# Nanobody variants against an HPr family phosphocarrier protein

The target is an HPr family phosphocarrier protein from a Deltaproteobacteria bacterium.

Target sequence: MQTIERELTVLNKFGLHARSAATIVKELNKYKSKVVLKKGDAVVDGKSILDIITLNCPKGSRIVAEITGEDAADAIKALTELFANRFGEE

Starting nanobody, numbered sequentially: DVQLVESGGGLVQPGGSLRLSCAASGRTSSTIAAGWFRQAPGKAREFVVAIGRASNTKDAVSLEGRFTISRDNAKNTVYLQINSLRPEDTAVYYCASSGIRIKSTGRLLPDDDYWGQGTLVTVSS

All structures here are predicted, and the binding outcomes are computed from them rather than measured.

## Around the target's Leu50

Q: Binder Ala50 (CDR2) grazes target Leu50, Ile53 and Thr54, while binder Ile100 (CDR3) packs against target Asp45. True or false: Ala50Val + Ile100Met is predicted to bind less well than the parent, meaning the best design so far.

A: True, and no reliable pose emerges. Valine may crowd the target's helix, but either substitution could be responsible.

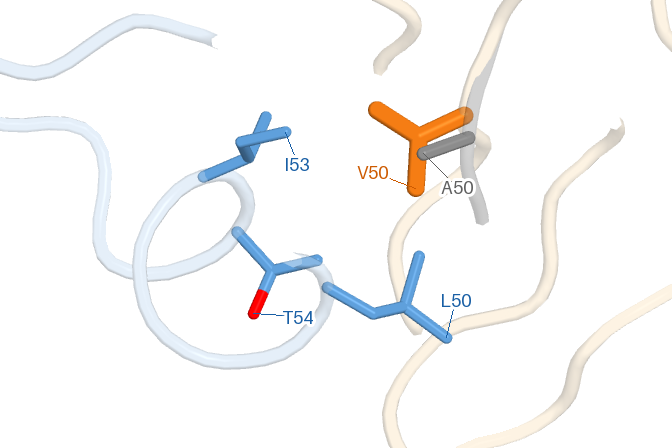
Ala50Val beside target Leu50, Ile53 and Thr54, with the old side chain gray, the new one orange and target residues blue. In every panel, a dashed line is a polar contact in that particular model; a bond that most other predictions lack is treated as absent in the text.

Q: In CDR3, Asp112 has no steady contact and Asp113 brushes target Ser48, Ile49 and Leu50. Does Asp112Trp + Asp113Pro help or harm predicted binding?

A: It harms it greatly, leaving the pose uncertain. Tryptophan's bulk or proline's rigid backbone could distort the loop.

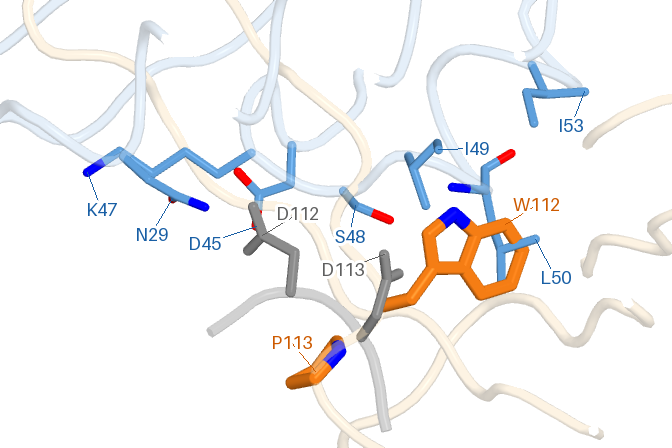
Asp112Trp + Asp113Pro laid onto the parent's pose near target Asp45 and Lys47 to Leu50.

Q: Gly35 in CDR1 just reaches target Leu50. Does Gly35Leu leave the target more firmly bound in the model?

A: No, far less firmly, with no dependable pose. The missing side chain of glycine probably leaves room that Leu50 needs.

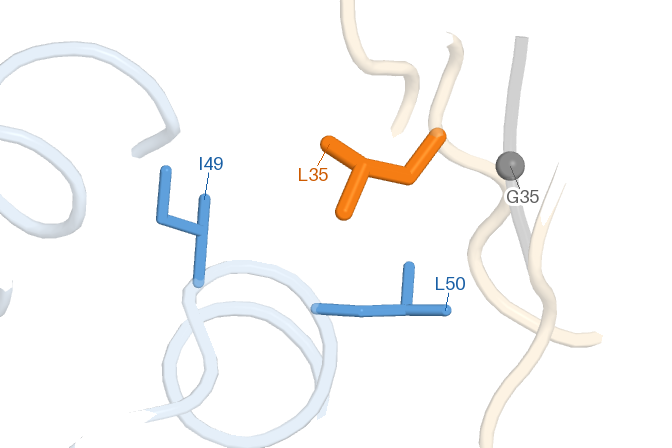
Gly35Leu beside target Ile49 and Leu50.

Q: Gly35 skims target Leu50, and binder Ile51 (CDR2) skims target Thr54. What is Gly35Glu + Ile51Tyr likely to do to binding?

A: Diminish it sharply, by prediction, and the complex is unresolved. Glutamate would put a charge against a hydrophobic side chain, though the tyrosine may also contribute.

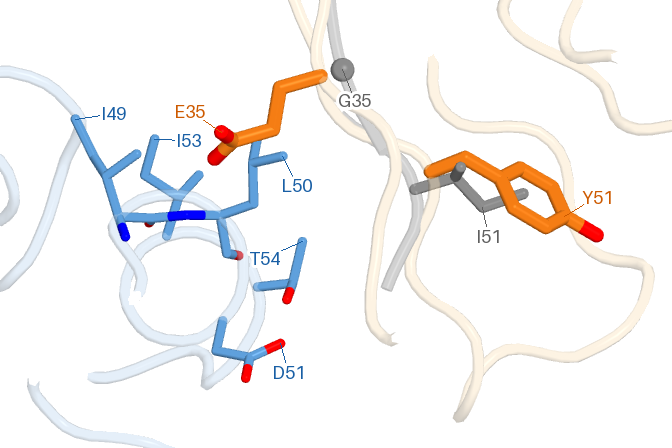
Gly35Glu + Ile51Tyr on the parent's pose near target Leu50 and Thr54.

Q: Before ordering Gly35Asp + Ile100Pro, which alters the light touch on target Leu50 and the packing against target Asp45, should we expect binding to suffer?

A: Yes, badly, and no pose is convincing. Proline may bend CDR3, but every replacement of Gly35 has accompanied a large loss, suggesting little space there.

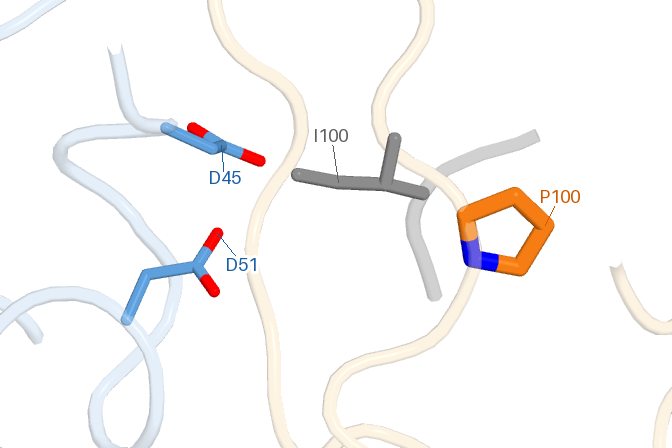
Gly35Asp + Ile100Pro on the parent's pose, showing position 100 with target Asp45 and Asp51.

## CDR3 and the target's Asp45 to Asp51

Q: In CDR3, Ser98 lightly touches target Ser48, Leu50 and Asp51, and Leu108 has no stable contact. True or false: Ser98Tyr + Leu108Ile lowers predicted affinity.

A: True, by a wide margin, and the binder finds no clear placement. A ring may not fit where serine sits, although the substitutions are not separated.

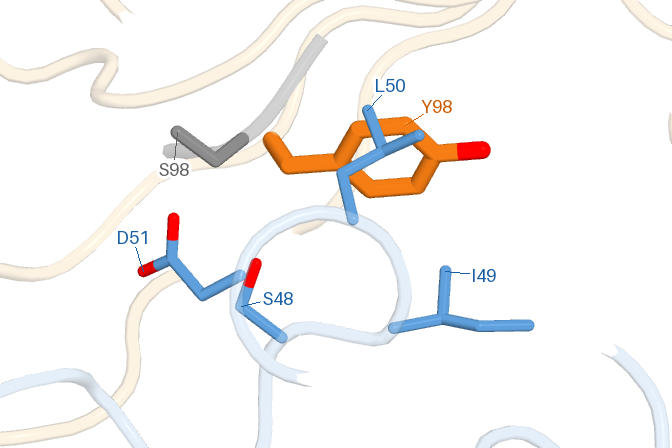
Ser98Tyr + Leu108Ile on the parent's pose, showing position 98 with target Ser48 to Asp51.

Q: Ser97 in CDR3 grazes target Leu50, while Asp112 holds nothing steadily. Does Ser97Trp + Asp112Tyr help or harm modelled binding?

A: It harms it severely, with no trustworthy pose. Two large aromatics may overfill the base of the loop.

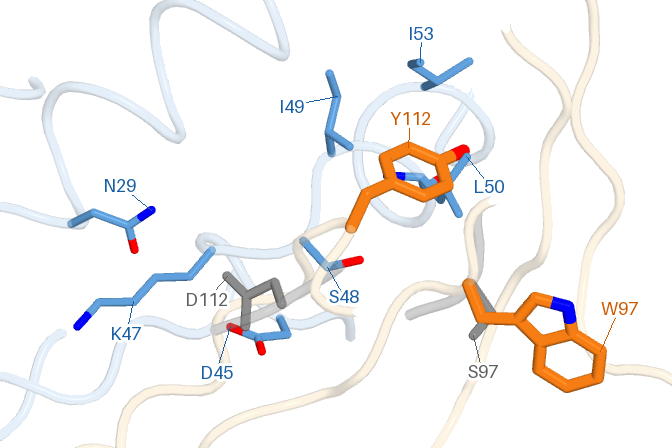
Ser97Trp + Asp112Tyr on the parent's pose near target Asp45, Lys47 and Leu50.

Q: Does Asp112His, at that same unengaged position, leave the target more firmly bound in the prediction?

A: Yes, far more firmly, and this variant becomes the parent. His112 hydrogen-bonds to target Asp45 and packs against Lys47, while binder Asp113 now rests on target Leu50. The gain plausibly comes from replacing a negative charge near Asp45 with a compact hydrogen-bond donor.

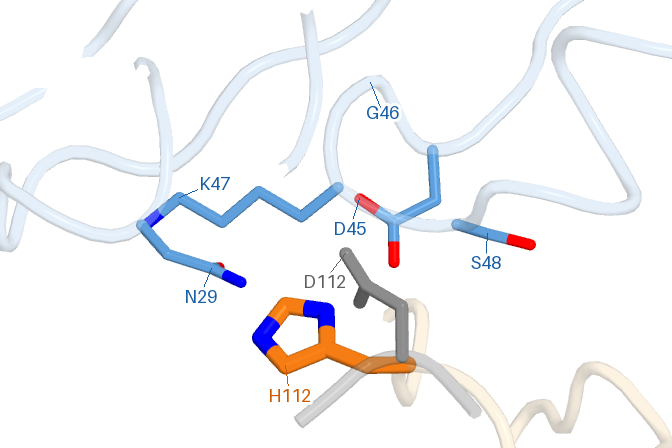
Asp112His beside target Asp45, Lys47 and Ser48.

Q: In CDR3, Lys103 makes no lasting contact and Pro110 lies against target Asp45. What is Lys103Pro + Pro110Gly likely to do to binding?

A: Enhance it, the model says, so both carry forward. Neither new residue holds the target steadily, but binder Arg101 gains a salt bridge to Asp45 and His112 packs against it too. Binder Phe37 and Asp113 lose their packing on target Ile49 and Leu50, respectively. The loop probably settles differently, favoring contact with Asp45.

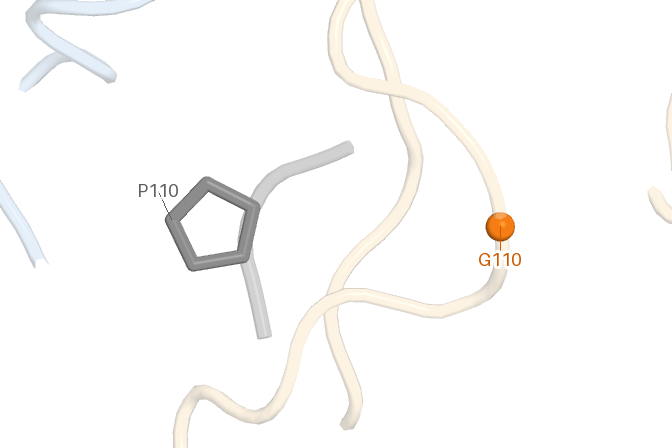
Lys103Pro + Pro110Gly, showing position 110 with the old binder laid onto the new pose and no target residue close enough to draw.

Q: His112 hydrogen-bonds to target Asp45 and lies against both Asp45 and Lys47. Before His112Trp goes on the order sheet, is it predicted to hurt binding?

A: Yes, heavily, and the pose becomes unreliable. Tryptophan can also donate a hydrogen bond, but is probably too large here.

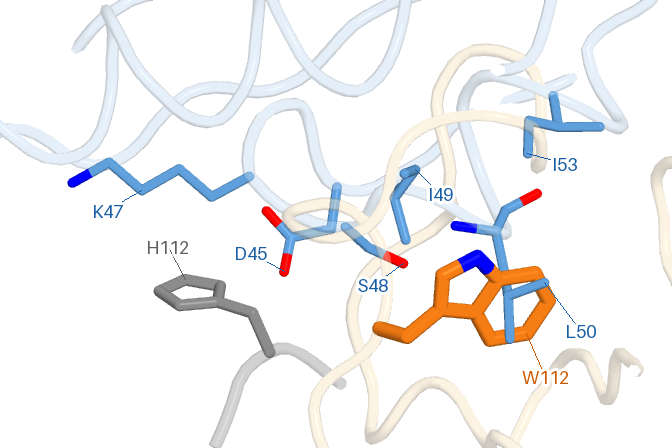
His112Trp on the parent's pose near target Asp45 and Lys47.

Q: Ser98 brushes target Ser48, Leu50 and Asp51. Asp113 now sits against target Ser48, hydrogen-bonding to it and to the Ile49 backbone. True or false: Ser98Asn + Asp113Ile weakens predicted binding.

A: True, greatly, with no settled pose. Isoleucine's side chain cannot make those hydrogen bonds, a likely cost whatever asparagine does.

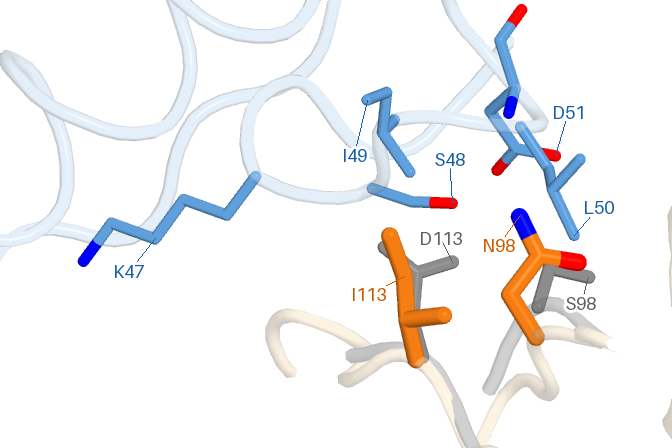
Ser98Asn + Asp113Ile on the parent's pose near target Ser48 to Asp51.

Q: Arg101 packs against and forms a salt bridge with target Asp45, and Asp113 grips target Ser48 and Ile49. Does Arg101Lys + Asp113Ser help or harm computed binding?

A: It harms it considerably. The binder shifts, Lys101 has no steady partner, and Ser113 hydrogen-bonds to target Asp51 instead. Staying polar apparently does not preserve the original anchors.

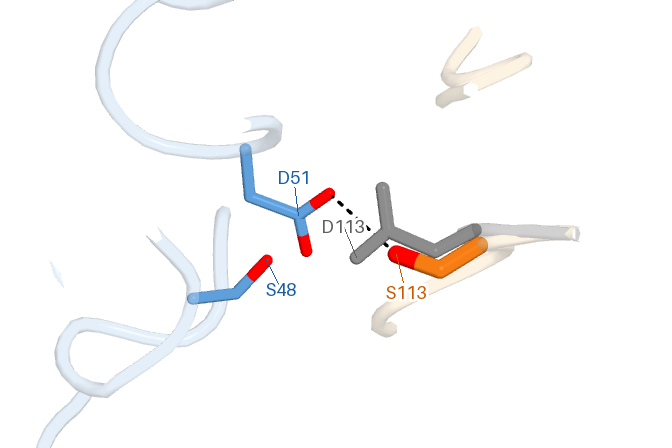
Arg101Lys + Asp113Ser, showing position 113 with target Ser48 and Asp51, the old binder laid onto the new pose.

Q: Ser97 skims target Leu50, and Asp113 bonds to target Ser48 and Ile49. Does Ser97Asp + Asp113Pro give a firmer predicted hold?

A: No, a far weaker one, without a credible pose. Proline removes the hydrogen-bonding side chain, and Asp97 may place a charge too near Leu50.

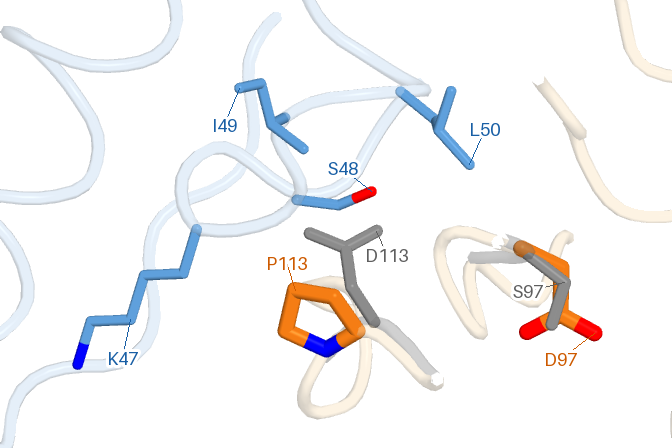
Ser97Asp + Asp113Pro on the parent's pose near target Ser48, Ile49 and Leu50.

Q: Binder Ala50 grazes target Leu50, Ile53 and Thr54, and His112 engages target Asp45 and Lys47. What is Ala50Val + His112Tyr likely to do?

A: Diminish predicted binding steeply, leaving the arrangement in doubt. Both substitutions add bulk, and this pair alone cannot show which matters.

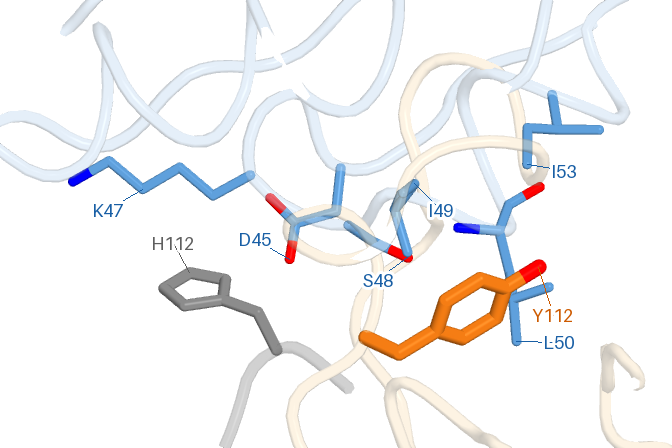
Ala50Val + His112Tyr on the parent's pose, showing position 112 with target Asp45 and Lys47.

Q: Before ordering His112Tyr alone, should we expect this change beside target Asp45 and Lys47 to hurt binding?

A: Yes, severely, again with no reliable pose. Tyrosine thus suffices for a large predicted loss without Ala50Val. Like tryptophan, it probably outgrows the space that histidine fills.

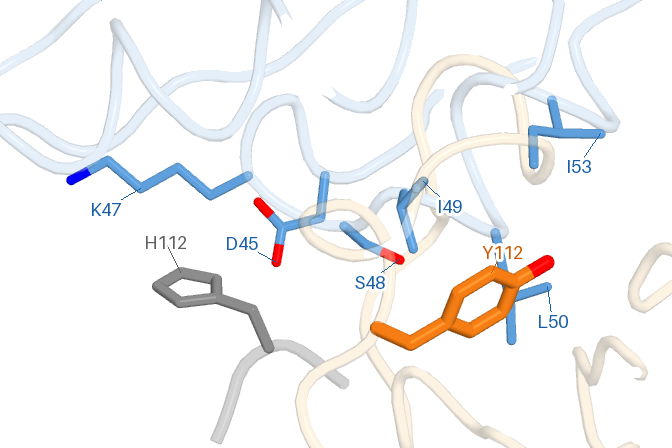
His112Tyr on the parent's pose beside target Asp45 and Lys47.

## CDR2 and CDR3 across the helix and strands

Q: Binder Ile51 just reaches target Thr54, and Ser98 brushes target Ser48, Leu50 and Asp51. True or false: Ile51Leu + Ser98Arg reduces modelled affinity.

A: True, by a lot. Leu51 still skims Thr54, while Arg98 packs against Leu50, forms a salt bridge with Asp51 and hydrogen-bonds to Thr54. However, the pose shifts, binder Ala33 leaves Leu50, and binder Arg53 loses its salt bridge to Asp51. The new contacts seem to displace established ones.

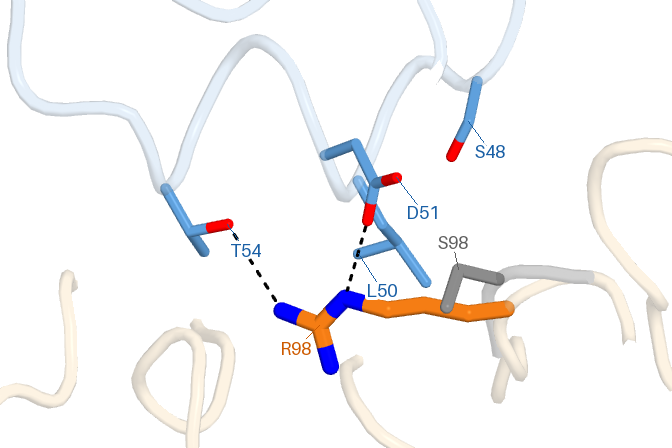
Ile51Leu + Ser98Arg, showing position 98 with target Leu50, Asp51 and Thr54.

Q: Lys58 in CDR2 rests on target Ile53, and His112 holds target Asp45 and Lys47. Does Lys58Val + His112Asp help or harm predicted binding?

A: It harms it. Val58 packs against Ile53 and Thr54, but Asp112 only grazes Asp45. The binder shifts, bringing Leu108 onto Asp45 and breaking Arg101's salt bridge. Repulsion between the two aspartates is a plausible cause.

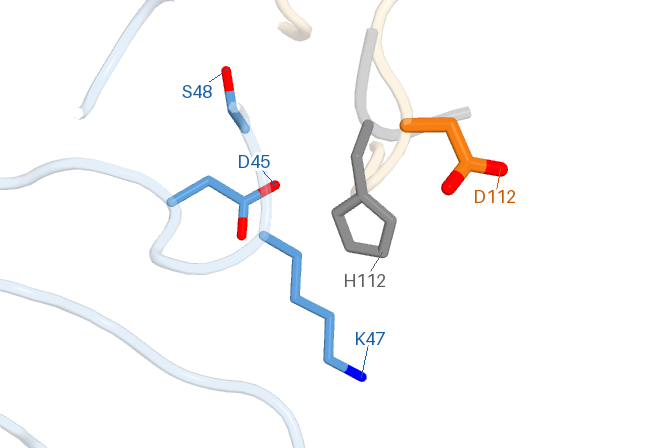
Lys58Val + His112Asp, showing position 112 with target Asp45, Lys47 and Ser48.

Q: Lys58 lies against target Ile53, and Arg101 pairs with target Asp45. Does Lys58Val + Arg101Phe leave the target more firmly bound in the model?

A: Yes, and this variant becomes the parent. Val58 covers Ile53 and Thr54, Phe101 spreads over the strand residues Val36, Val43, Val44 and Asp45, and binder Pro103 meets Val43. Hydrophobic burial appears to outweigh the lost salt bridge, though neither substitution is tested alone.

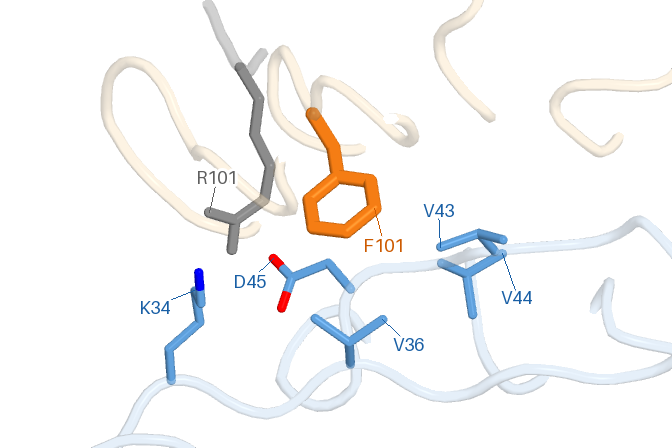
Lys58Val + Arg101Phe, showing position 101 with target Val36, Val43, Val44 and Asp45.

Q: Binder Leu108 now touches target Asp45 faintly. What is Leu108Thr likely to do to binding?

A: Essentially nothing, by prediction, so the parent stays. Thr108 hydrogen-bonds to Asp45, perhaps merely replacing a bond to water.

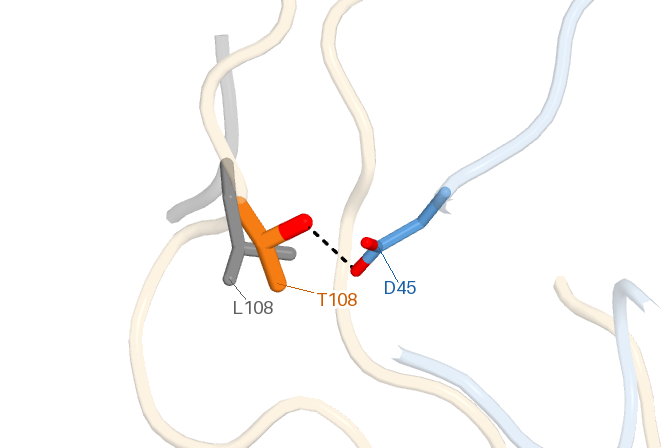
Leu108Thr beside target Asp45.

## The interface as a whole

The best design carries Lys58Val + Arg101Phe + Lys103Pro + Pro110Gly + Asp112His. It is predicted to bind far better than the start, with a confidently modelled interface.

Final sequence: DVQLVESGGGLVQPGGSLRLSCAASGRTSSTIAAGWFRQAPGKAREFVVAIGRASNTVDAVSLEGRFTISRDNAKNTVYLQINSLRPEDTAVYYCASSGIFIPSTGRLLGDHDYWGQGTLVTVSS

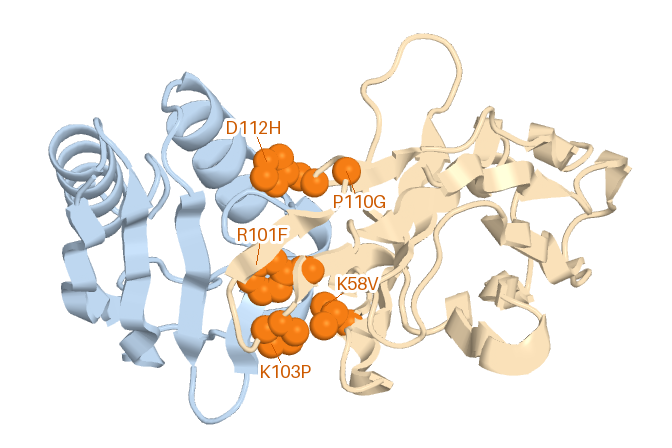
The final complex, with the target pale blue, the binder pale orange and side chains that differ from the start as orange spheres.

At the target's helical face, the predictions favor hydrophobic packing. Binder Ala33 and Phe37 meet Leu50, Phe47 covers Ala18 and Ile53, and Val58 covers Ile53 and Thr54. Alongside these, binder Arg53 forms a salt bridge with target Asp51, and Asn56 hydrogen-bonds to the Thr54 backbone.

Around target Asp45 to Ile49, they favor compact polar side chains: histidine at binder position 112 for Asp45 and Lys47, and aspartate at 113 for Ser48 and the Ile49 backbone. On the strands, they favor a design with aromatic Phe101 over the target's valines, Pro103 against Val43, and the Thr105 backbone bonded to Lys34.

The predictions argue against larger aromatics or a negative charge at binder position 112, and against enlarging Gly35. Replacing Asp113, or enlarging Ala50, Ser97 or Ser98, also looks unfavorable, although that evidence comes only from paired substitutions.